# Mutating a minibinder against a rhodanese domain-containing protein

The target is a rhodanese domain-containing protein.

Target sequence: MKKILLLGAVCCMLSADVKTVNISPDEIKKYDQIIDIRTPSEWQETGVIAGAKTITFNPNDKSAFLEELSKAVDIKKPIALVCRSGRRSTAAAAAIDSSDLKIINLDGGMSSLIEQGYKTTPYKK

Starting binder: QKLTKKDWDIIDDIAIEFGDWNLDPLMDIIKRIKKEFPNLSQKELYAKTRAEWKKYLEEKAKQ

Backbone model:
Amino acid sequence: MKKILLLGAVCCMLSADVKTVNISPDEIKKYDQIIDIRTPSEWQETGVIAGAKTITFNPNDKSAFLEELSKAVDIKKPIALVCRSGRRSTAAAAAIDSSDLKIINLDGGMSSLIEQGYKTTPYKK
Amino acid sequence: QKLTKKDWDIIDDIAIEFGDWNLDPLMDIIKRIKKEFPNLSQKELYAKTRAEWKKYLEEKAKQ
């Protein structure tokens, strides 16, 4: 394995402009732009983070997600993604990663946040 | 019927494998299998759920 290629090519930190942080009631206060990428049934079941935008991510329709995202957020500011456990948001962040986006992946998801005592807001559609 | 953490691990694994994250039908499938076969091992539950999800996606693709 060539060390130079790994350092140079893996400096594709340009493509890895995703910061992963553990979700908590205090951590979510740092972000104006939180996107809940779960499904409507999940939002209805648990509620959502207050002020979060609800936009389902499906990898077979990434362009639809990006279109809705561009309407919902200022893409020049950090965009925090949350799902149920962090697995979907990790994969979604990788799928949409771009030098134009500042993505925060909220690891642990809504399950962890609720377990930590966060009181969700009912989903209203 | 509430899904456990282990059930959600199965759902996430299958959703990621097949690249369709419309989870409501997948949640319905695993709930029905658990009701019909309450004593399946984790591995058996995964295999049955995956097989039905694959069939569901194949039928959806014909529409």

All structures here, and all judgments of whether a mutation strengthens, weakens or preserves binding, are computed rather than measured.

## K5→E + D13→Q + N22→H + F37→N

The prediction for K5→E + D13→Q + N22→H + F37→N: better binding than the starting design. In the binder's first helix, K5 has no stable partner, whereas E5 forms a salt bridge with target R84 and a hydrogen bond to target S111. Binder H22 turns a glancing contact with target N58 into a hydrogen bond. Binder Q13 rests against target R87, giving up the salt bridge of D13, and position 37 stays unengaged.

The new polar contacts plausibly outweigh the lost one, though no mutation is tested alone. This variant becomes the reference, the design on which further mutations are made and judged.

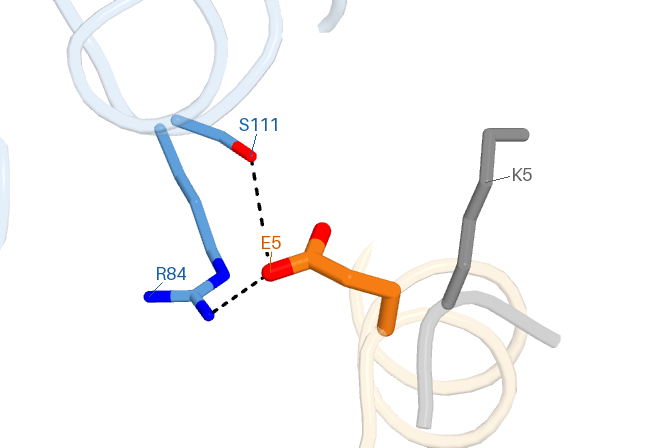
K5→E beside target R84 and S111, with the old side chain in gray, the new one in orange and target residues in blue. Only one of the repeated predictions is pictured each time, with dashes for its possible hydrogen bonds; some don't hold up in repeat predictions, and the text doesn't count them.

## W8→D + I16→Y + G19→T + W21→L

If W8→D + I16→Y + G19→T + W21→L is made, the binder is predicted to bind far worse. It cannot be placed reliably, so we reason from the reference, where binder W8 lies against target E42 and R84, binder I16 meets target R87, and binder G19 makes a backbone hydrogen bond with target N60. Binder W21 spreads across target F57, N58, P59, R88 and A91. Leucine probably cannot cover that much surface, but any of these mutations could contribute.

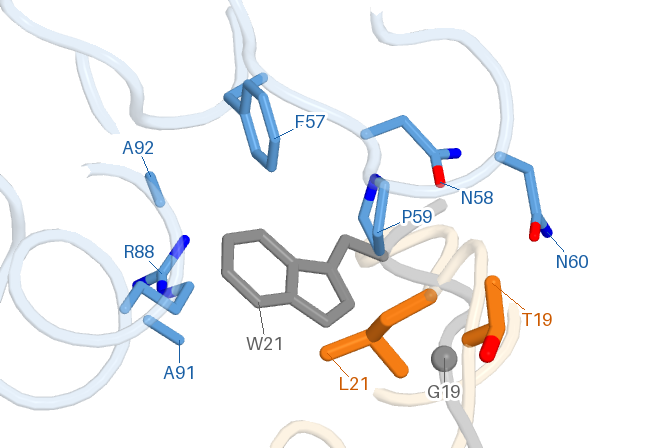
W21→L and G19→T, overlaid on the reference pose, with target F57, N58, P59, N60 and R88.

## D20→S + L23→Y

Note that D20→S + L23→Y weakens predicted affinity. Binder L23 sits against target T39 and R88; the larger tyrosine keeps R88 but trades T39 for target E42. Binder S20 loses the aspartate's faint contacts with target N58 and N60.

The effects spread. Binder D12 switches its salt bridge from target R88 to R84, and binder D24 gains contact with target T39, but binder G19 and H22 lose their hydrogen bonds. Loosening that loop may explain the decline, and the reference stands.

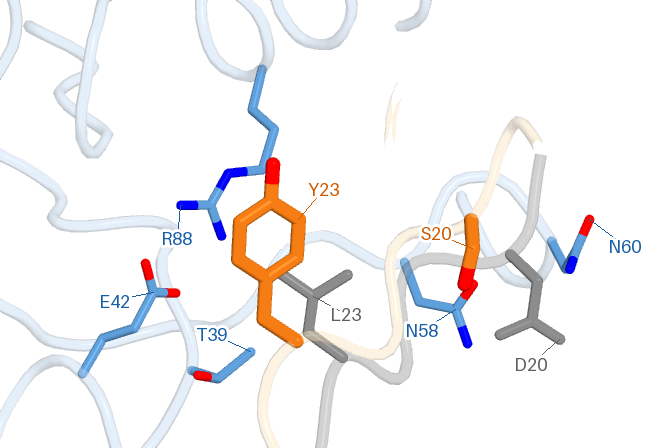
L23→Y and D20→S with target T39, E42, N58, N60 and R88.

## K2→H + D9→E + Q13→H + I16→V

The K2→H + D9→E + Q13→H + I16→V variant is expected to bind about as well as the reference. Binder positions 2 and 9 lose only marginal contacts, with target E45 and R87 respectively. Binder H13 adds a hydrogen bond to target R87, and binder V16 touches both target R87 and R88, while binder L23 lets go of R88. Small gains and losses seem to cancel, and these mutations are not kept.

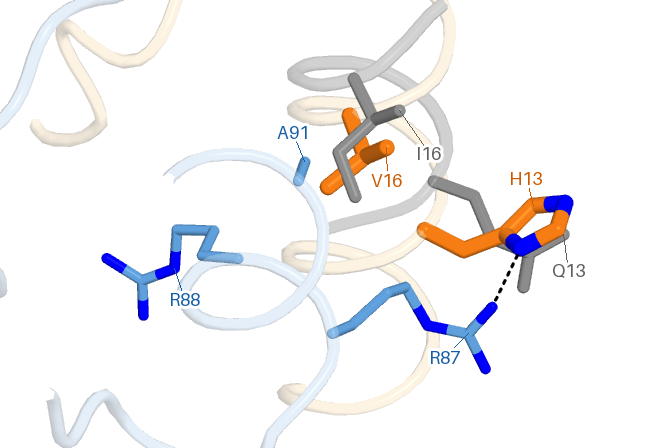
I16→V and Q13→H with target R87, R88 and A91.

## D12→R + I16→E

With D12→R + I16→E, modelled affinity falls sharply, and no dependable complex emerges. In the reference, binder D12 hydrogen-bonds to target S85, lies against target R87 and pairs with the charge of target R88. Arginine here would bring positive charge into an already positive patch. Glutamate at binder position 16 also replaces a nonpolar contact with target R87, so the blame cannot be divided.

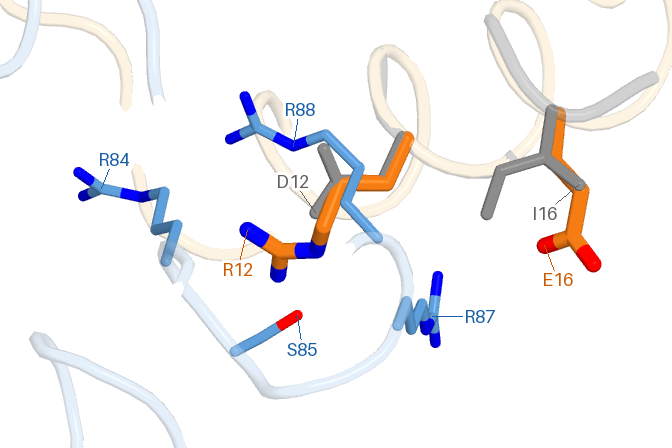
D12→R and I16→E, overlaid on the reference pose, with target R84, S85, R87 and R88.

## D9→Q + D12→R

The computed verdict on D9→Q + D12→R: far worse, with the binder's position left uncertain. This time binder I16 is intact, and the accompanying mutation affects binder D9, which only grazes target R87. Suspicion therefore falls on the charge reversal at position 12. A mutation shared by two poor variants is useful evidence, though weaker than a test on its own.

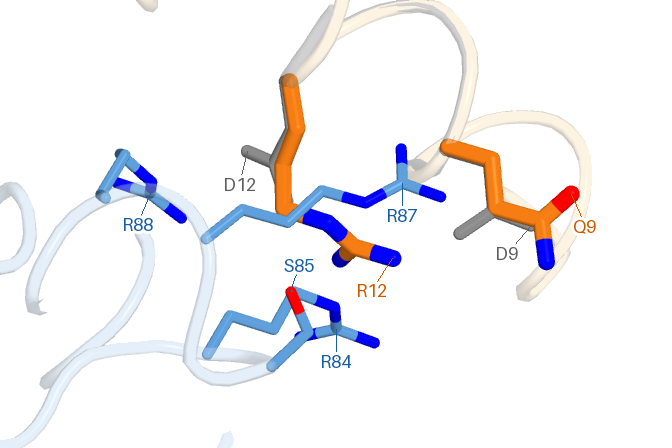
D12→R and D9→Q, overlaid on the reference pose, with target R84, S85, R87 and R88.

## D12→W + D20→S + W21→E + D24→L

If D12→W + D20→S + W21→E + D24→L is made, binding is expected to be much weaker. No trustworthy arrangement is found. The binder gives up the D12 salt bridge to target R88, the broad ring of W21 and the D24 side chain that hydrogen-bonds to target S41. With so much removed together, the result says little about any one position.

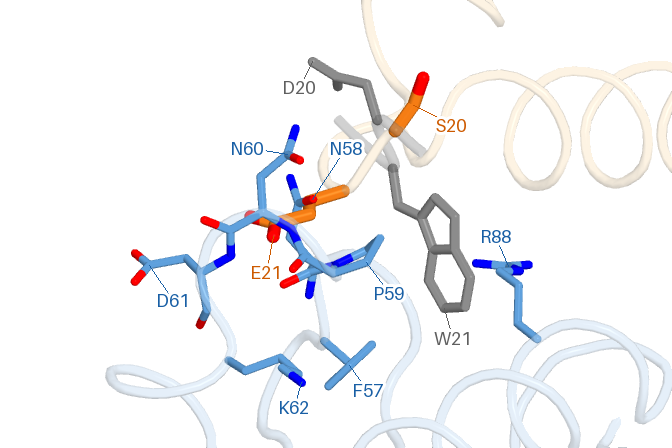
W21→E and D20→S, overlaid on the reference pose, with target F57 through K62 and R88.

## K2→Y + D20→N

Note that K2→Y + D20→N greatly weakens predicted affinity, leaving no reliable bound structure. In the reference, binder K2 only brushes target E45, and binder D20 only brushes target N58 and N60. These contacts do not explain so large a loss.

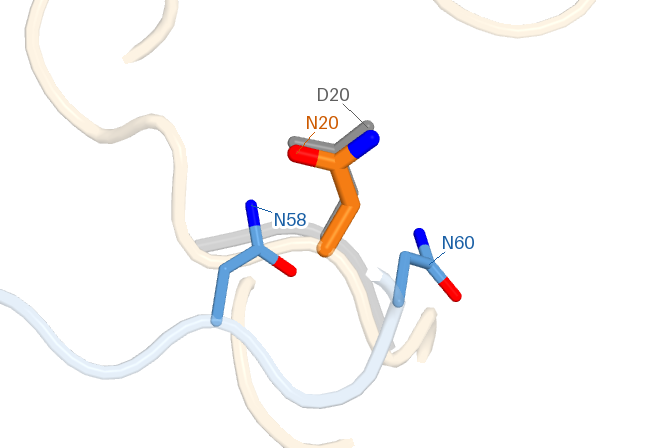
D20→N with target N58 and N60.

## Q13→D + D20→N + H22→N + R50→H

The Q13→D + D20→N + H22→N + R50→H variant is predicted to bind worse. Two mutations restore starting residues: binder D13 regains its salt bridge with target R87, while binder N22 loses the hydrogen bond to target N58. Binder N20 keeps faint contacts with target N58 and N60, and position 50 has no lasting partner either way.

The recovered salt bridge apparently cannot offset the other changes. Because this variant still docks, D20→N does not always abolish the modelled complex.

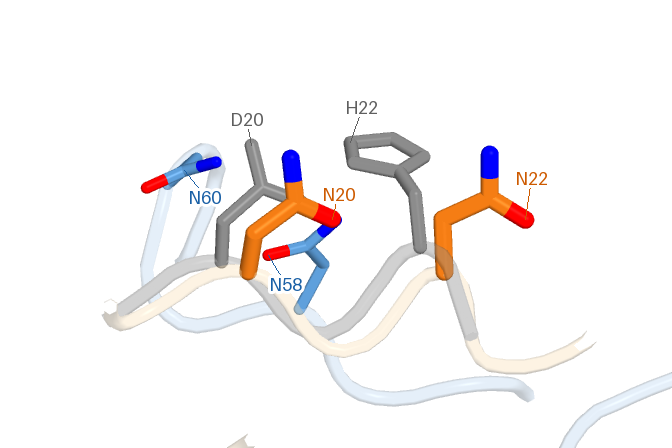
D20→N and H22→N with target N58 and N60.

## D20→S + D24→F

With D20→S + D24→F, computed affinity drops steeply, and the binder has no clear placement. Binder D24, in the second helix, hydrogen-bonds to target S41. A phenylalanine side chain cannot accept that bond and may crowd the site. D20→S still allowed docking alongside L23→Y, which points toward position 24 without isolating it.

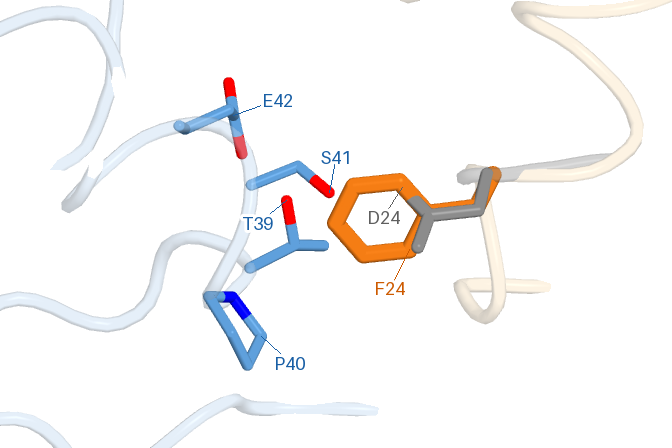
D24→F, overlaid on the reference pose, with target T39, P40, S41 and E42.

## W8→Y + Q13→D + I16→D + D20→T

The prediction for W8→Y + Q13→D + I16→D + D20→T: far worse, without a credible docking. Aspartates near target R87 look attractive by charge, but they replace binder Q13 and I16, which both lean on that residue. Arginine also offers a nonpolar stalk, which short acids may cover poorly. The smaller ring at binder position 8 and the branched threonine at 20 could add to the loss.

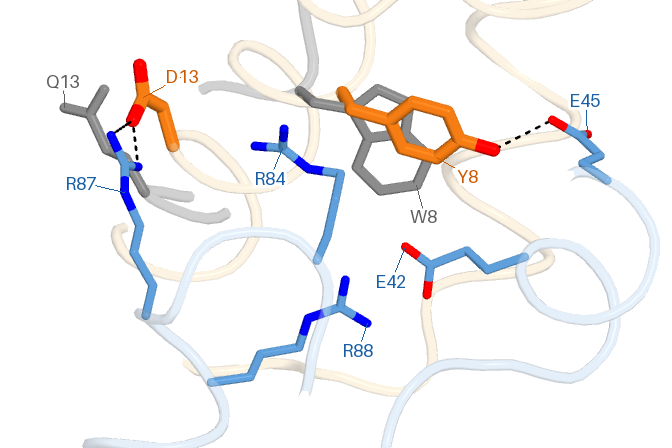
W8→Y and Q13→D with target E42, E45, R84, R87 and R88.

## E5→L + G19→S

If E5→L + G19→S is made, the binder is expected to bind far worse, and its orientation becomes uncertain. Leucine cannot reproduce the bonds from binder E5 to target R84 and S111. Glycine permits backbone angles that other residues resist, so serine might also distort the loop where binder G19 bonds to target N60. Either could account for the result.

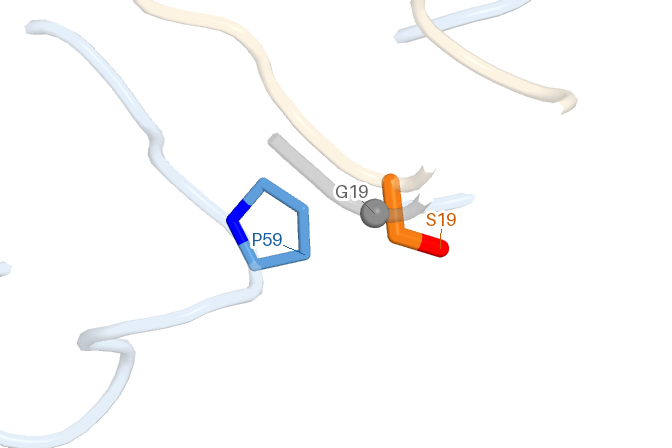
G19→S with target P59.

## G19→M + W21→E

Note that G19→M + W21→E severely weakens modelled affinity. No convincing complex is available, but both mutations fall in the binder loop facing target F57 through N60. Methionine may restrict the turn, while glutamate puts a charge where tryptophan covered largely nonpolar surface.

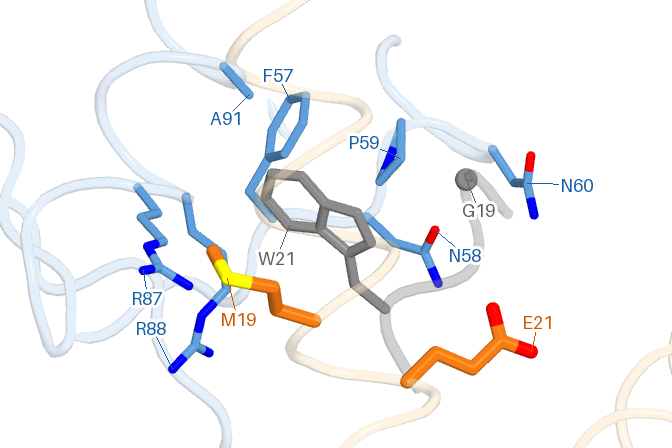
W21→E and G19→M, overlaid on the reference pose, with target F57 through N60, R88 and A91.

## W8→K + D9→W

The W8→K + D9→W variant is predicted to bind far worse, with no well-defined bound position. Lysine might be expected to suit target E42, but it lacks the flat face that binder W8 presents to target E42 and R84. Meanwhile, binder position 9 exchanges an acid near target R87 for a bulky ring. The two effects cannot be separated.

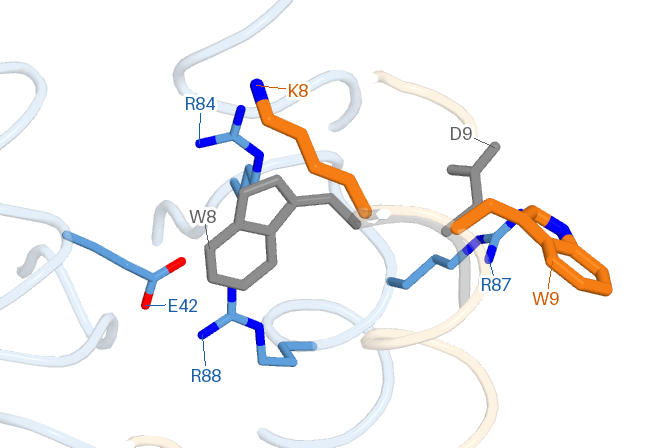
W8→K and D9→W, overlaid on the reference pose, with target E42, R84, R87 and R88.

## W8→R + H22→K

With W8→R + H22→K, predicted affinity rises greatly. Binder R8 still lies against target R84, and adds a backbone hydrogen bond with it and a salt bridge to target E45. Binder D9 and D12 both gain salt bridges to target R84, and D12 settles against target R88 while losing its hydrogen bond to target S85.

Binder K22 gives up the hydrogen bond to target N58, so R8 is the likelier source of the gain. Arginine may suit this site because it combines a flat group with a long-reaching positive charge. This variant becomes the reference.

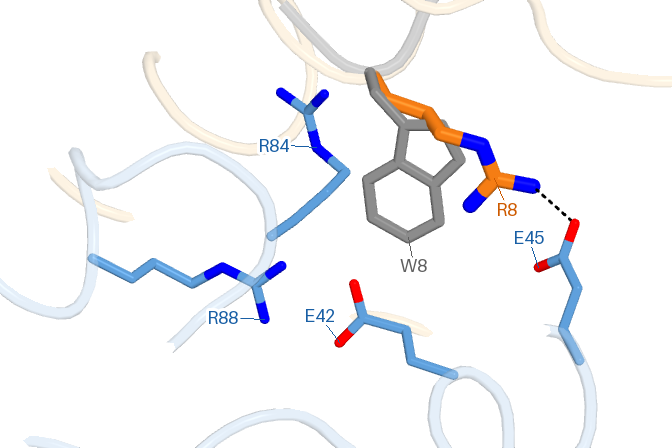
W8→R with target E42, E45, R84 and R88.

## K22→H + I30→M

The computed verdict on K22→H + I30→M: better. Binder H22 recovers the hydrogen bond to target N58, while position 30 makes no persistent target contact before or after. Binder R8 also gains a salt bridge to target E42, although it now sits near the like charges of target R84 and R88.

The restored hydrogen bond is the simplest explanation, but an indirect effect of M30 remains possible. Both mutations enter the reference.

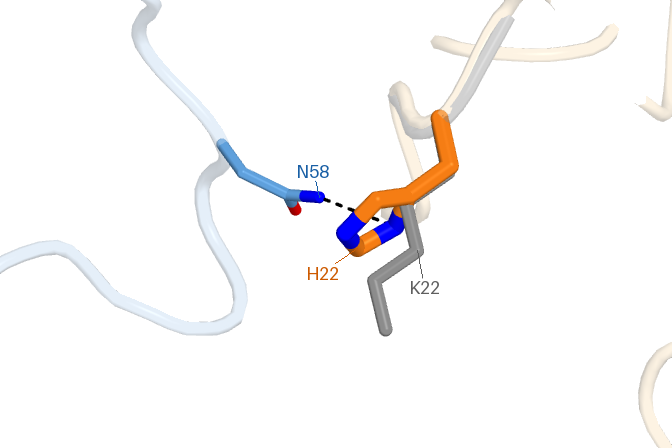
K22→H with target N58.

## R8→K + D12→G + Q13→M + D24→L

If R8→K + D12→G + Q13→M + D24→L is made, predicted binding is far worse, and the complex cannot be modelled reliably. Lysine may not span target E42 and E45 as binder R8 does. Glycine removes the salt bridges from binder D12 to target R84 and R88, and may destabilize the helix. Binder M13 replaces a residue resting on target R87, and the side chain of binder L24 cannot hydrogen-bond to target S41. No single cause is isolated, and the reference stands.

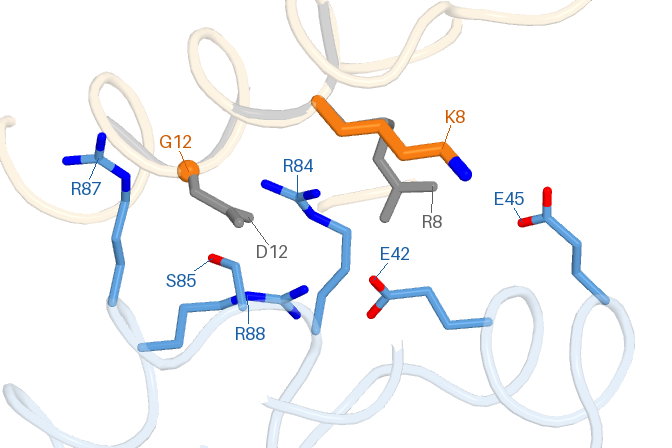
R8→K and D12→G, overlaid on the reference pose, with target E42, E45, R84 and R88.

## The final design and what this target favors

The best design carries K5→E + W8→R + D13→Q + N22→H + I30→M + F37→N and is predicted to bind far better than the start, with a confidently modelled interface.

Final binder: QKLTEKDRDIIDQIAIEFGDWHLDPLMDIMKRIKKENPNLSQKELYAKTRAEWKKYLEEKAKQ

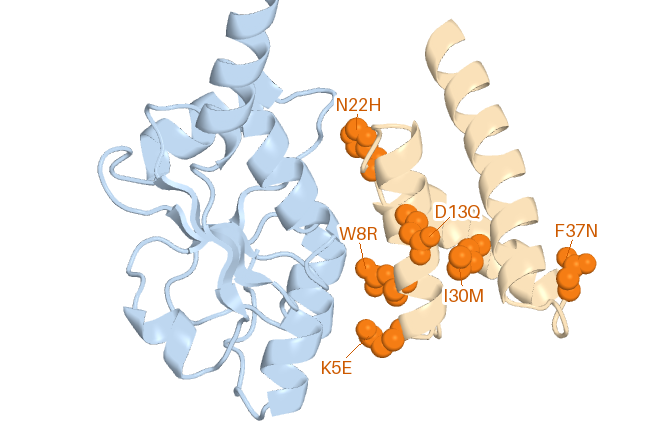
The final complex, with the target in pale blue, the binder in pale orange and side chains that differ from the start as orange spheres.

The predictions favor a first helix that matches the target's charges locally. Binder acids at 5, 9 and 12 engage target R84, with D12 also holding target R88, while arginine at 8 reaches target E42 and E45. Uncharged binder residues at 13 and 16 rest on target R87, and histidine and valine appear tolerable there.

In the binder loop, the favored residues are glycine at 19 and aspartate at 20 for hydrogen bonds with target N60, and histidine at 22 for target N58. Tryptophan at 21 covers target F57, N58, P59, R88, A91 and A92. In the second helix, leucine at 23 fits against target T39 and R88, and aspartate at 24 bonds to target S41.

The predictions disfavor variants that remove the binder's acids at 12, 20 or 24, replace G19 or W21, or put an acid at 16. Neither variant with lysine at 8 fares well, so positive charge alone may not be enough there. All of these warnings come from combined mutations, and each remains an inference about the individual position.